# Designing a nanobody against a Mesorhizobium DUF1330 protein

An arginine juts from a helix of the target, a DUF1330 domain-containing protein from Mesorhizobium, offering a positive charge beside a tyrosine ring. The site continues along a helical surface to a nearby strand. Every structure and binding effect here is inferred by computation, and none is measured.

Target sequence: MSKKGYWMVMLTVTDPEGYQRYRDAIGDAVSSFGGRYLVRGGQVTNPEGSEFDRQVVVEFDSYETALSCYRSPAYQTALQNRLAASTGHFAIVEGA

Starting nanobody: QVQLVESGGGLVQAGGSLRLSCTASGRTSDIQKTAWFRQAPGKEREFLATVFFSDDAAYYMDSVKGRFTISRDKGKNTVYLQMDSLKPEDTAVYYCTALVFSPTSRQYWGQGTQVTVSS

Modelled complex:
């Protein structure tokens, strides 16, 4: 059984309009790599004091697919909007 | 902090070649990748190519794939964009960027270098 790959993201949006441009731009990239949103800005509780108010988890068929999606020209173009409109952490992680 | 300086721009006839350089200074050890963008008059800035420092993997927009090549010289903290088979529509200001992680991601931009391709 092949292990899945994940985008694991915790961030705070500092420019909602800019962040929306990022969201609008990545939909095709994520779907073309078979990405599936498991968490997308849902209700959050931060019991240990984190200030990040938006979490995103995207599942891919493999770590390599998750990495390839992030590195793709389509995602790298859209990434400029996320970097300008938010702060946080982005990790690409192999599943169990 | 990281500072980026582009060079190598200029005037060239269609079909010609140029090599752009982007030299980084400052806290360069935290650079994760560099990329090239361009902006033509009246147009939005567009992504062209990137190289990831972890494994030197390079990715290109389709419009420049096969004509442009990104490479780096670790010893000189310099990234290059070799541009071949240039067309008038390649006329733009070319910018390099660096993505630096410390302790969150931050992107730095150079001042840009003009490339003009005459027909």
């Amino acid at each position: 059984m092949s292990k899945k790959g994940y985008w694991m993201v915790m961030l705070t949006v500092t420019d909602p309009e800019g962040y929306q441009r990022y969201r609008d731009a990545i939909g095709d990239a994520v779907s073309s790599f078979g990405g599936r949103y498991l968490v997308r800005g849902g209700q959050v509780t931060n019991p240990e004091g984190s200030e990040f108010d938006r979490q995103v988890v995207v599942e891919f068929d493999s770590y390599e697919t998750a990495l390839s999606c992030y590195r793709s020209p389509a995602y790298q173009t859209a990434l400029q909007n996320r970097l300008a409109a938010s702060t946080g952490h982005f990790a690409i992680v192999e599943g169990a | 902090q990281v500072q980026l300086v582009e060079s190598g721009g200029g005037l060239v006839q269609a079909g010609g070649s140029l090599r752009l350089s982007c030299t980084a200074s400052g806290r360069t050890s935290d650079i994760q990748k560099t990329a090239w963008f361009r902006q033509a008059p009246g147009k939005e800035r567009e992504f062209l190519a990137t190289v990831f420092f972890s494994d030197d993997a390079a990715y290109y927009m389709d419009s420049v794939k096969g004509r442009f090549t990104i490479s780096r010289d670790k010893g000189k903290n310099t990234v290059y964009l070799q541009m071949d088979s240039l067309k008038p529509e390649d006329t733009a200001v070319y910018y390099c960027t660096a993505l630096v992680f410390s302790p969150t991601s931050r992107q730095y931009w150079g001042q840009g270098t003009q490339v003009t391709v005459s027909s």

Numbering runs sequentially along each chain, without an antibody scheme. The binder starts with CDR2 around that arginine, target Arg71, and CDR3 near target Leu83 and His89. Each trial alters the working design, the best so far. Substituted residues always belong to the binder, and the residues they touch to the target.

## D55Q

Problem: Asp55 in CDR2 forms a salt bridge with target Arg71. In what direction, if any, does D55Q move predicted binding?

Solution: Sharply downward, with no reliable pose, so Asp55 stays. Glutamine can hydrogen-bond but lacks the negative charge that probably anchors the loop to the arginine.

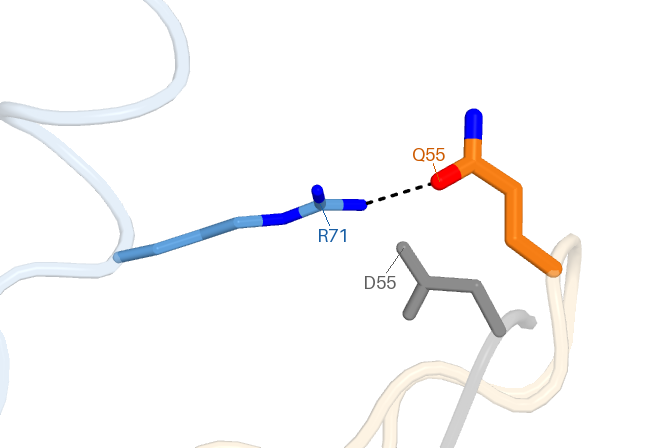
D55Q beside target Arg71, with the old side chain gray, the new one orange and the target's residues blue. The close-ups each come from a single predicted structure, whose polar contacts are dashed; some don't hold up in repeat predictions, and the text doesn't count them.

## T50I + F52W + F101H + S105T

Problem: In CDR2, Thr50 grazes target Gln76 and Phe52 lies against Tyr70 and Arg71. In CDR3, Phe101 rests on target His89 and Ser105 brushes Leu83. Is predicted binding weaker or stronger with these substitutions?

Solution: Weaker, and the set is dropped. The placement is uncertain; tryptophan may be too bulky, but no substitution is isolated.

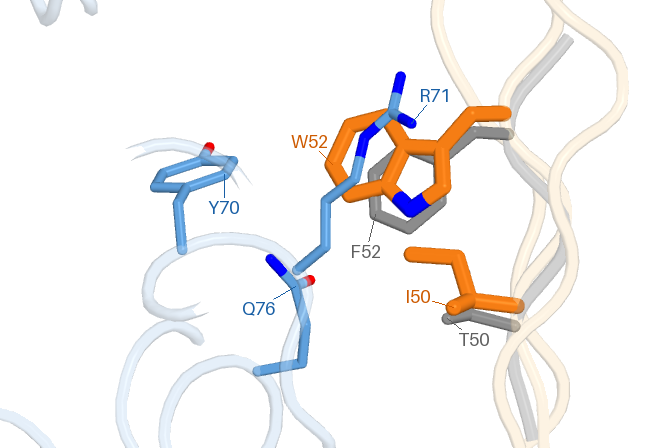
F52W and T50I near target Tyr70, Arg71 and Gln76.

## F52Q + Q107N

Problem: Phe52 covers target Tyr70 and Arg71, while Gln107 in CDR3 hydrogen-bonds to Gln80 and leans on Leu83. True or false: F52Q + Q107N strengthens predicted binding.

Solution: False; it weakens, and neither is kept. With no dependable pose, the lost ring and asparagine's shorter reach are both plausible causes.

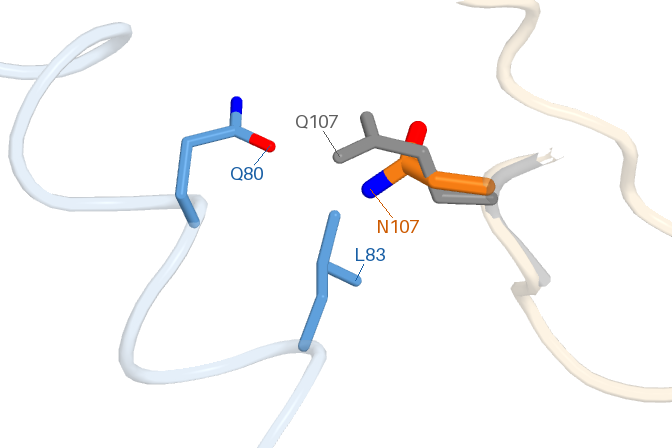
Q107N, overlaid on the earlier pose, with target Gln80 and Leu83.

## K33H + T104V

Problem: Lys33 in CDR1 hydrogen-bonds to target Gln76, and Thr104 in CDR3 skims Thr87, Gly88 and His89. Imagine a version differing only by K33H + T104V. How does its predicted affinity compare?

Solution: It is higher, and this becomes the working design. His33 hydrogen-bonds to and packs against target Tyr70. Val104 settles on target Gly88, whose backbone now pairs with that of binder Ser105. Either the polar ring or the more hydrophobic valine could explain the gain.

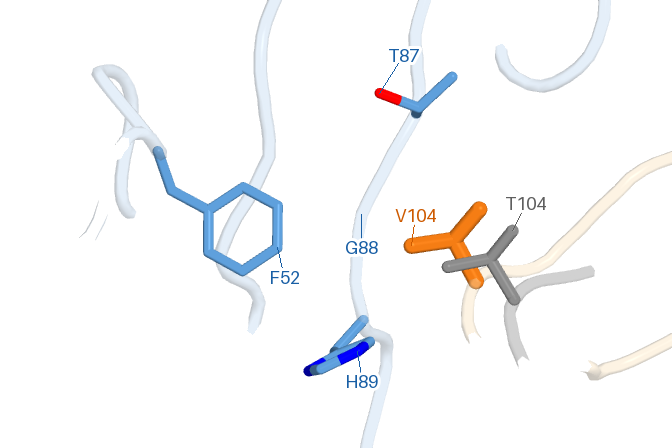
T104V near target Phe52, Thr87, Gly88 and His89.

## F52P + P103L + S105R + R106K

Problem: Phe52 meets target Tyr70 and Arg71. Pro103 and Ser105 make backbone hydrogen bonds with target His89 and Gly88, respectively; Arg106 has no lasting partner. Claim: this variant and the working design are predicted to bind about equally. True or false?

Solution: False; the variant is predicted to bind far worse and is discarded. No clear pose emerges. Moving prolines in and out may distort both loops.

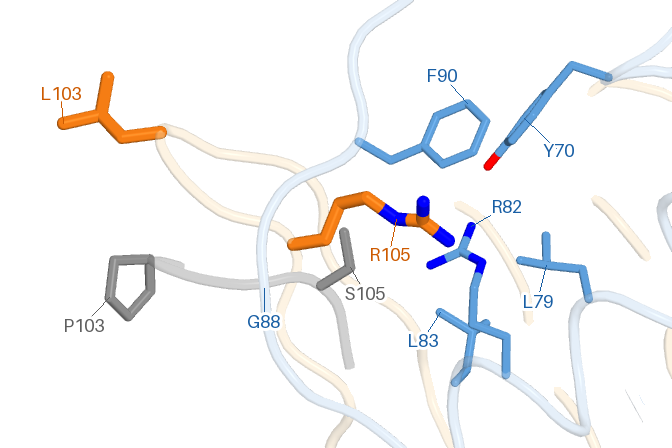
S105R and P103L with target residues including Leu83, Gly88 and Phe90.

## D55E + A57E + S105T + Q107T

Problem: Asp55 pairs with target Arg71, which Ala57 grazes. Ser105 bonds to the target Gly88 backbone, and Gln107 lies on Gln80 and Leu83. Are these substitutions predicted to mature affinity?

Solution: No, they erode it severely and are rejected. The pose is unresolved. Extra negative charge near the arginine does not appear sufficient, though the threonines could be at fault.

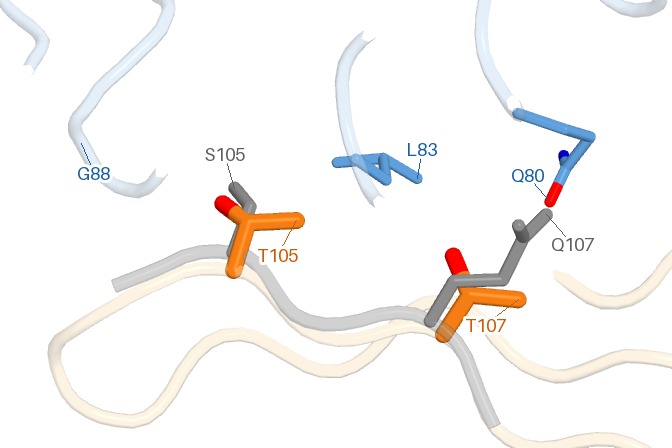
S105T and Q107T near target Gln80, Leu83 and Gly88.

## F52D + F101Y

Problem: Phe52 sits on target Tyr70 and Arg71, and Phe101 on His89. Which way, if any, does F52D + F101Y move predicted binding?

Solution: Far downward, with no trustworthy pose, so both are dropped. Aspartate may be a poor replacement for a broad nonpolar face, but the tyrosine's share is unknown.

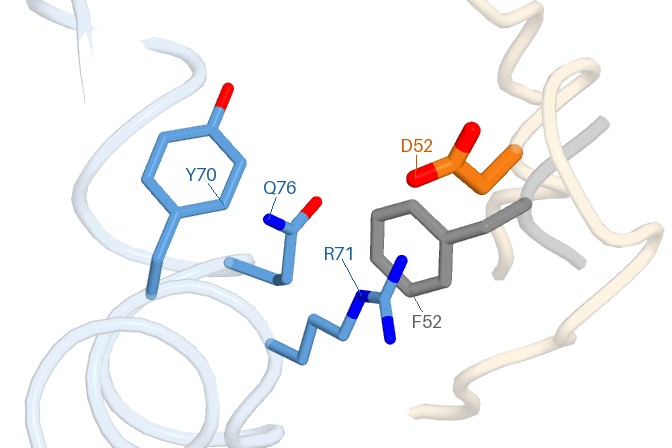
F52D beside target Tyr70, Arg71 and Gln76.

## P103G + S105A

Problem: Pro103 and Ser105 hold target His89 and Gly88 through backbone hydrogen bonds. Weaker or stronger: predicted binding with P103G + S105A?

Solution: Stronger, and both join the working design. Yet Gly103 only brushes target His89, Ala105 only brushes Leu83, and binder His33 and Val104 lose their packing on target Tyr70 and Gly88. The contacts do not explain the gain.

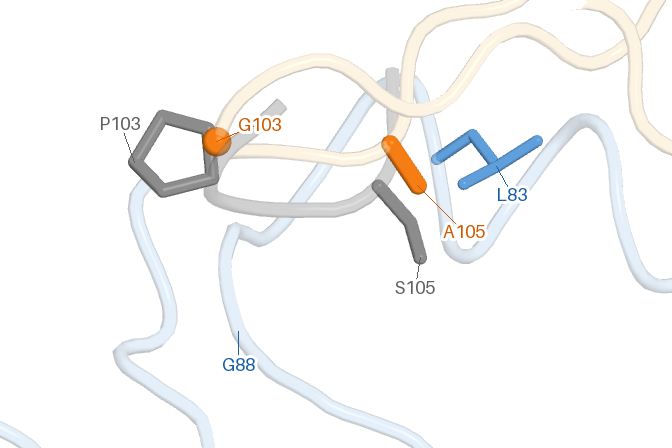
S105A and P103G near target Leu83 and Gly88.

## F52L

Problem: Phe52 now touches target Gln76 as well as Tyr70 and Arg71. True or false: F52L strengthens predicted binding.

Solution: False; it becomes far weaker, and Phe52 stays. The variant cannot be placed reliably. Leucine is hydrophobic too, so the flat ring itself probably matters.

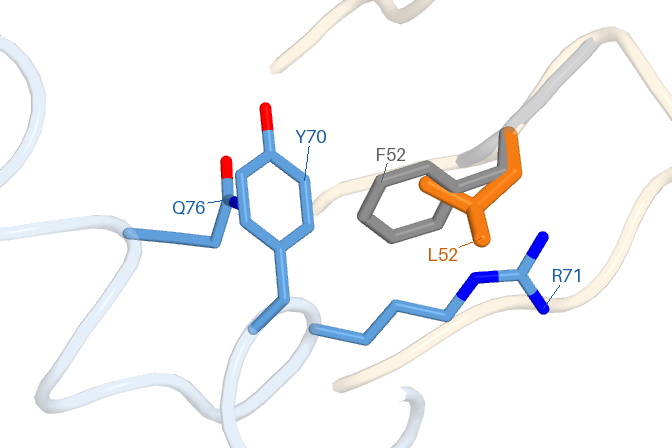
F52L, overlaid on the earlier pose, with target Tyr70, Arg71 and Gln76.

## F52Y + D55E + Y59W + A105D

Problem: Phe52 contacts target Tyr70, Arg71 and Gln76. Asp55 and Tyr59 also engage Arg71, and Ala105 skims Leu83. Imagine all four replaced as above. How does predicted affinity compare with the working design's?

Solution: It is far lower, and none is kept. The pose is unsettled. Three larger side chains may crowd the arginine, although the new aspartate could also contribute.

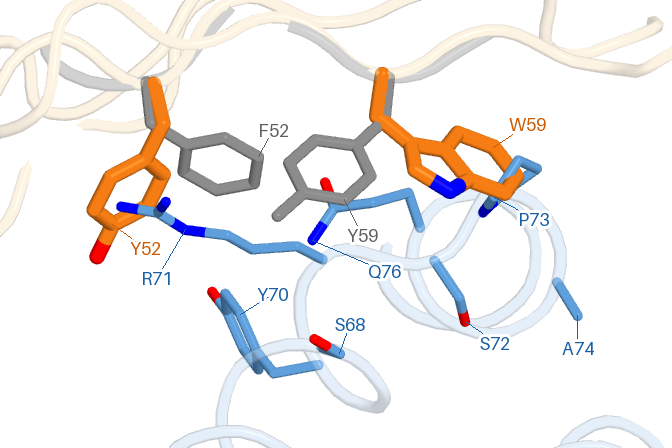
F52Y and Y59W, overlaid on the earlier pose, with target residues including Tyr70, Arg71, Pro73 and Gln76.

## F52I

Problem: Phe52 rests against target Tyr70, Arg71 and Gln76. Claim: the F52I variant is predicted to bind about as well as the working design. True or false?

Solution: False; predicted binding is far worse, with no convincing pose, so Phe52 remains. Like leucine, isoleucine probably cannot reproduce a ring's fit against arginine and tyrosine.

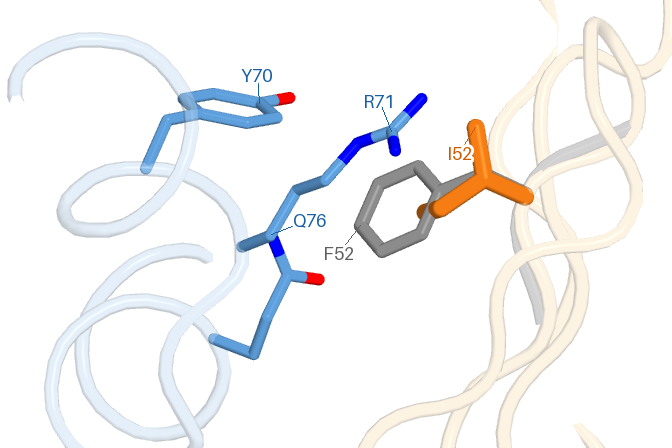
F52I, overlaid on the earlier pose, with target Tyr70, Arg71 and Gln76.

## L99F

Problem: Leu99 in CDR3 packs against target Leu83. Is L99F predicted to mature affinity?

Solution: No, it erodes it greatly, and Leu99 stays. Phe99 reaches target Leu79 as well, but binder His33 trades its hydrogen bond with target Tyr70 for one with Gln76. Binder Phe52 and Gln107 also lose their packing on target Tyr70 and Leu83. The larger ring seems to displace its neighbors.

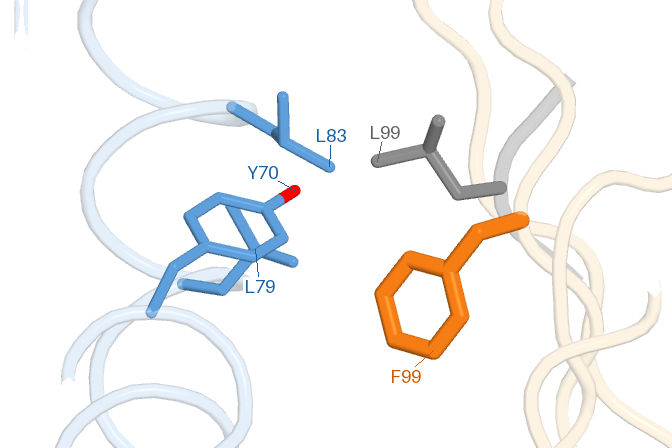
L99F among target Tyr70, Leu79 and Leu83.

## G103P + Q107M

Problem: Gly103 grazes target His89, and Gln107 lies across Gln80 and Leu83. In what direction, if any, does G103P + Q107M move predicted binding?

Solution: It stays about level, so the working design stands. Pro103 still only grazes target His89, while Met107 adds packing on Leu79. The substitutions may each matter little, or may cancel.

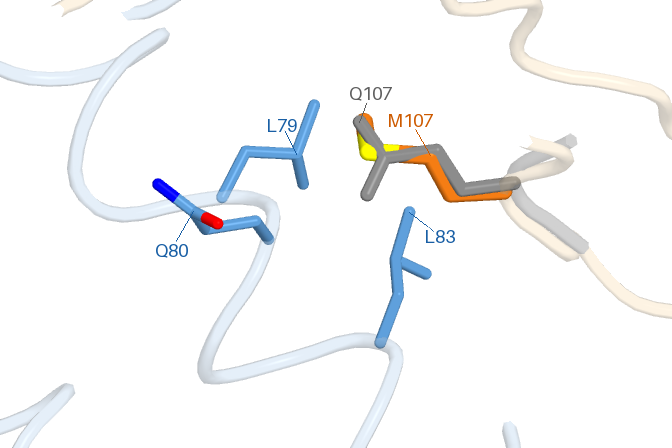
Q107M beside target Leu79, Gln80 and Leu83.

## F101G

Problem: Phe101 now makes only glancing contact with target His89. Weaker or stronger: predicted binding with F101G?

Solution: Stronger, and Gly101 is carried forward. It has no lasting target contact, but binder Val104 regains its seat on target Gly88. Removing an underused ring may free CDR3 to settle against the strand.

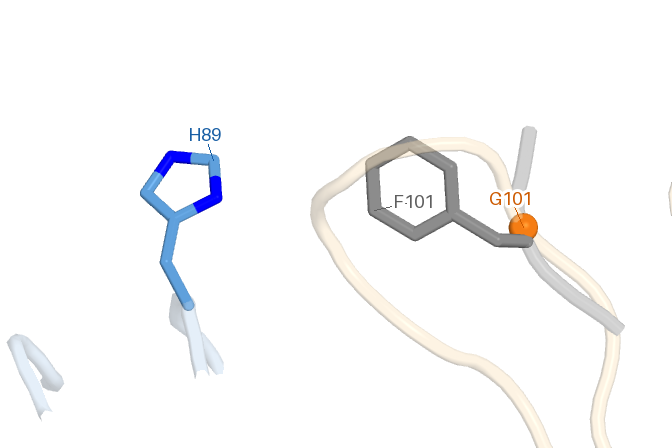
F101G near target His89.

## Y59T + L99I + V100T + A105S

Problem: Tyr59 leans on target Arg71 and Leu99 on Leu83. Val100 has no regular partner, and Ala105 brushes target Leu83 and Gly88. True or false: these substitutions strengthen predicted binding.

Solution: True, and all enter the working design. Thr59 hydrogen-bonds to the target Arg71 backbone and packs on Ser72 and Pro73. Ile99 spans target Leu79 and Leu83, Ser105 restores the backbone bond with Gly88, and Thr100 stays uninvolved.

Binder His33, Thr50 and Val104 gain packing on target Tyr70, a hydrogen bond to Gln76 and packing on the target's own Phe52, respectively. Binder Phe52 and Met61 slip off target Tyr70 and Pro73. The overall fit seems closer, but the credit cannot be divided.

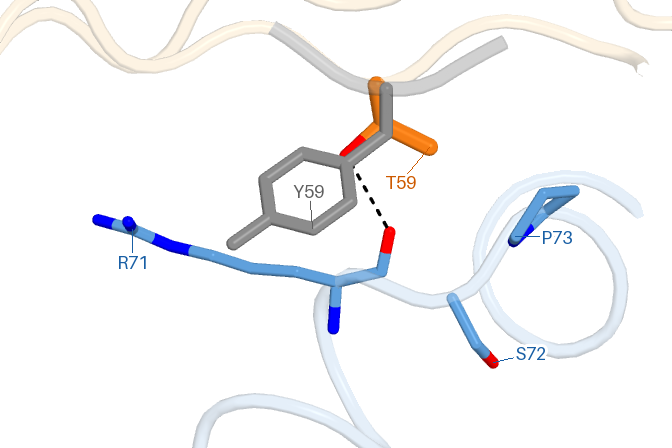
Y59T beside target Arg71, Ser72 and Pro73.

## S54I + I99S

Problem: Ser54 in CDR2 hydrogen-bonds to target Arg71, and Ile99 covers Leu79 and Leu83. Imagine a version differing only by S54I + I99S. How does its predicted affinity compare?

Solution: It is lower, and both are dropped. Ile54 and Ser99 merely skim target Arg71 and Leu83, though binder Arg45 gains a hydrogen bond to target Gln80. Each new side chain seems mismatched, one nonpolar beside a charge and the other small and polar beside leucines.

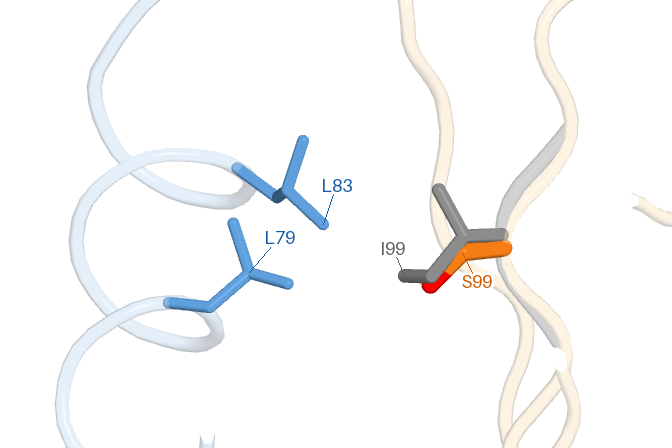
I99S near target Leu79 and Leu83.

## D55L

Problem: Asp55 keeps its salt bridge with target Arg71. Claim: the D55L variant and the working design are predicted to bind about equally. True or false?

Solution: False; the variant is predicted to bind worse, so Asp55 stays. Leu55 packs on the arginine, but binder Ser54 loses its hydrogen bond there and binder His33 its packing on target Tyr70. As with glutamine, the missing charge is the likely cause.

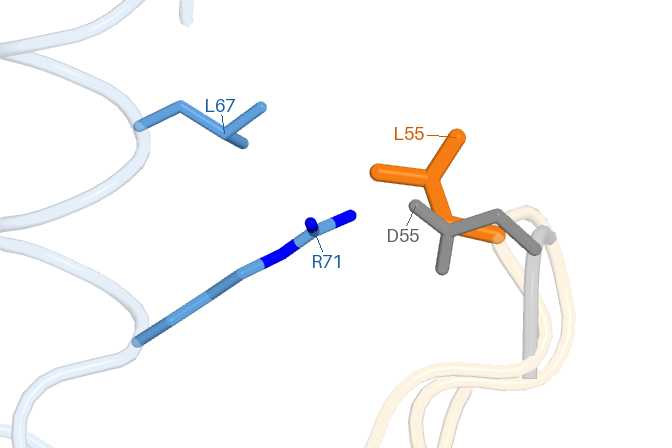
D55L near target Leu67 and Arg71.

## H33F + T59Y + I99L + V104T

Problem: His33 bonds to and packs on target Tyr70, and Thr59 engages Arg71, Ser72 and Pro73. Ile99 meets target Leu79 and Leu83, and Val104 meets target Phe52 and Gly88. Are these substitutions predicted to mature affinity?

Solution: No, they erode it and are set aside. Phe33 packs on target Tyr70 and Gln76 without hydrogen bonding. Tyr59 keeps only target Arg71, Leu99 only Leu83, and Thr104 touches lightly. These losses probably add up.

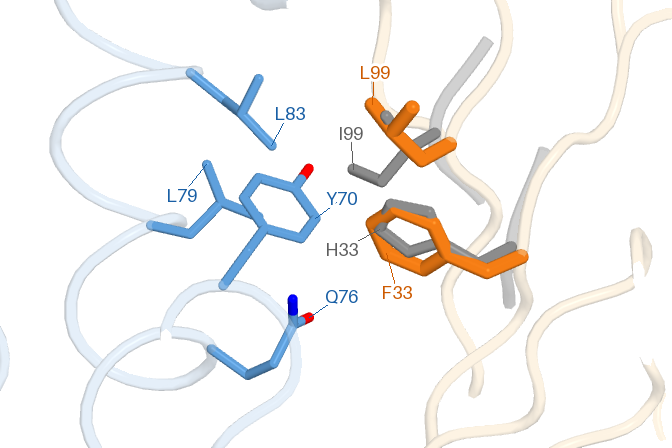
H33F and I99L with target Tyr70, Gln76, Leu79 and Leu83.

## H33K + V104T

Problem: His33 engages target Tyr70, and Val104 rests on target Phe52 and Gly88. Which way, if any, does H33K + V104T move predicted binding?

Solution: Steeply downward, so the working design stands. Lys33 hydrogen-bonds to target Tyr70 and Gln76 but lacks the ring's packing, while Thr104 packs on Thr87 and Gly88, leaving target Phe52. Binder Ile99 also loses target Leu79. This reverses an earlier favorable pair and suggests that packing outweighs extra polar groups here.

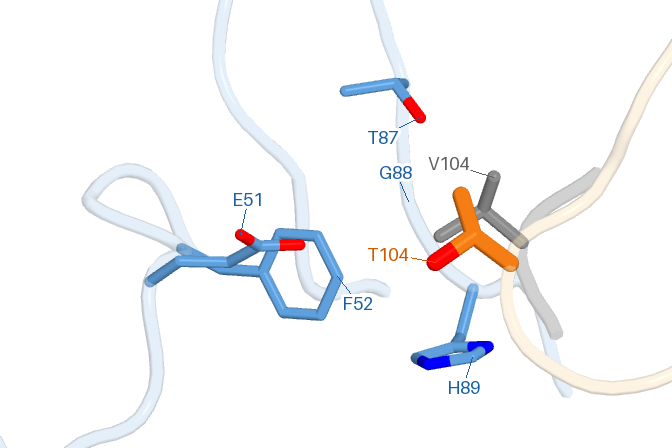
V104T near target Glu51, Phe52, Thr87, Gly88 and His89.

## The resulting design

The best design carries K33H + Y59T + L99I + V100T + F101G + P103G + T104V, with Ser105 restored. It is predicted to bind far better than the start, and its interface is modelled with confidence.

Final sequence: QVQLVESGGGLVQAGGSLRLSCTASGRTSDIQHTAWFRQAPGKEREFLATVFFSDDAATYMDSVKGRFTISRDKGKNTVYLQMDSLKPEDTAVYYCTAITGSGVSRQYWGQGTQVTVSS

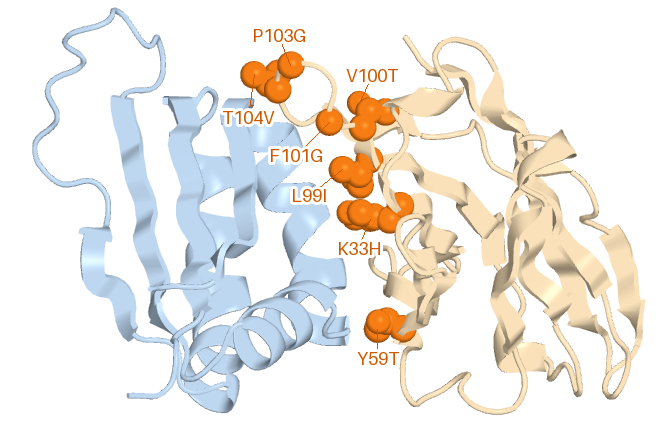
The final complex, with the target pale blue, the binder pale orange and side chains differing from the start as orange spheres.

## What this target wants

Around target Arg71, the predictions favor binder Asp55 for charge and Phe52 for a flat ring, both supported by single substitutions. Binder Ser54 and Thr59 add hydrogen bonds there, and His33 offers target Tyr70 a polar ring, though these were changed only in combinations.

Along the helix, binder Phe47 covers target Pro73, Gln76 and Thr77, Thr50 bonds to Gln76, and Phe37 and Gln107 pack on Gln80. Target Leu79 and Leu83 appear to suit a medium aliphatic side chain such as binder Ile99. At the strand, the predictions favor a CDR3 with Gly101, a hydrophobic Val104, and backbone bonds from Gly103 and Ser105 to target His89 and Gly88.

They disfavor neutralizing binder position 55, replacing the ring at 52 with an aliphatic side chain, placing phenylalanine at 99, and returning to lysine at 33 together with threonine at 104.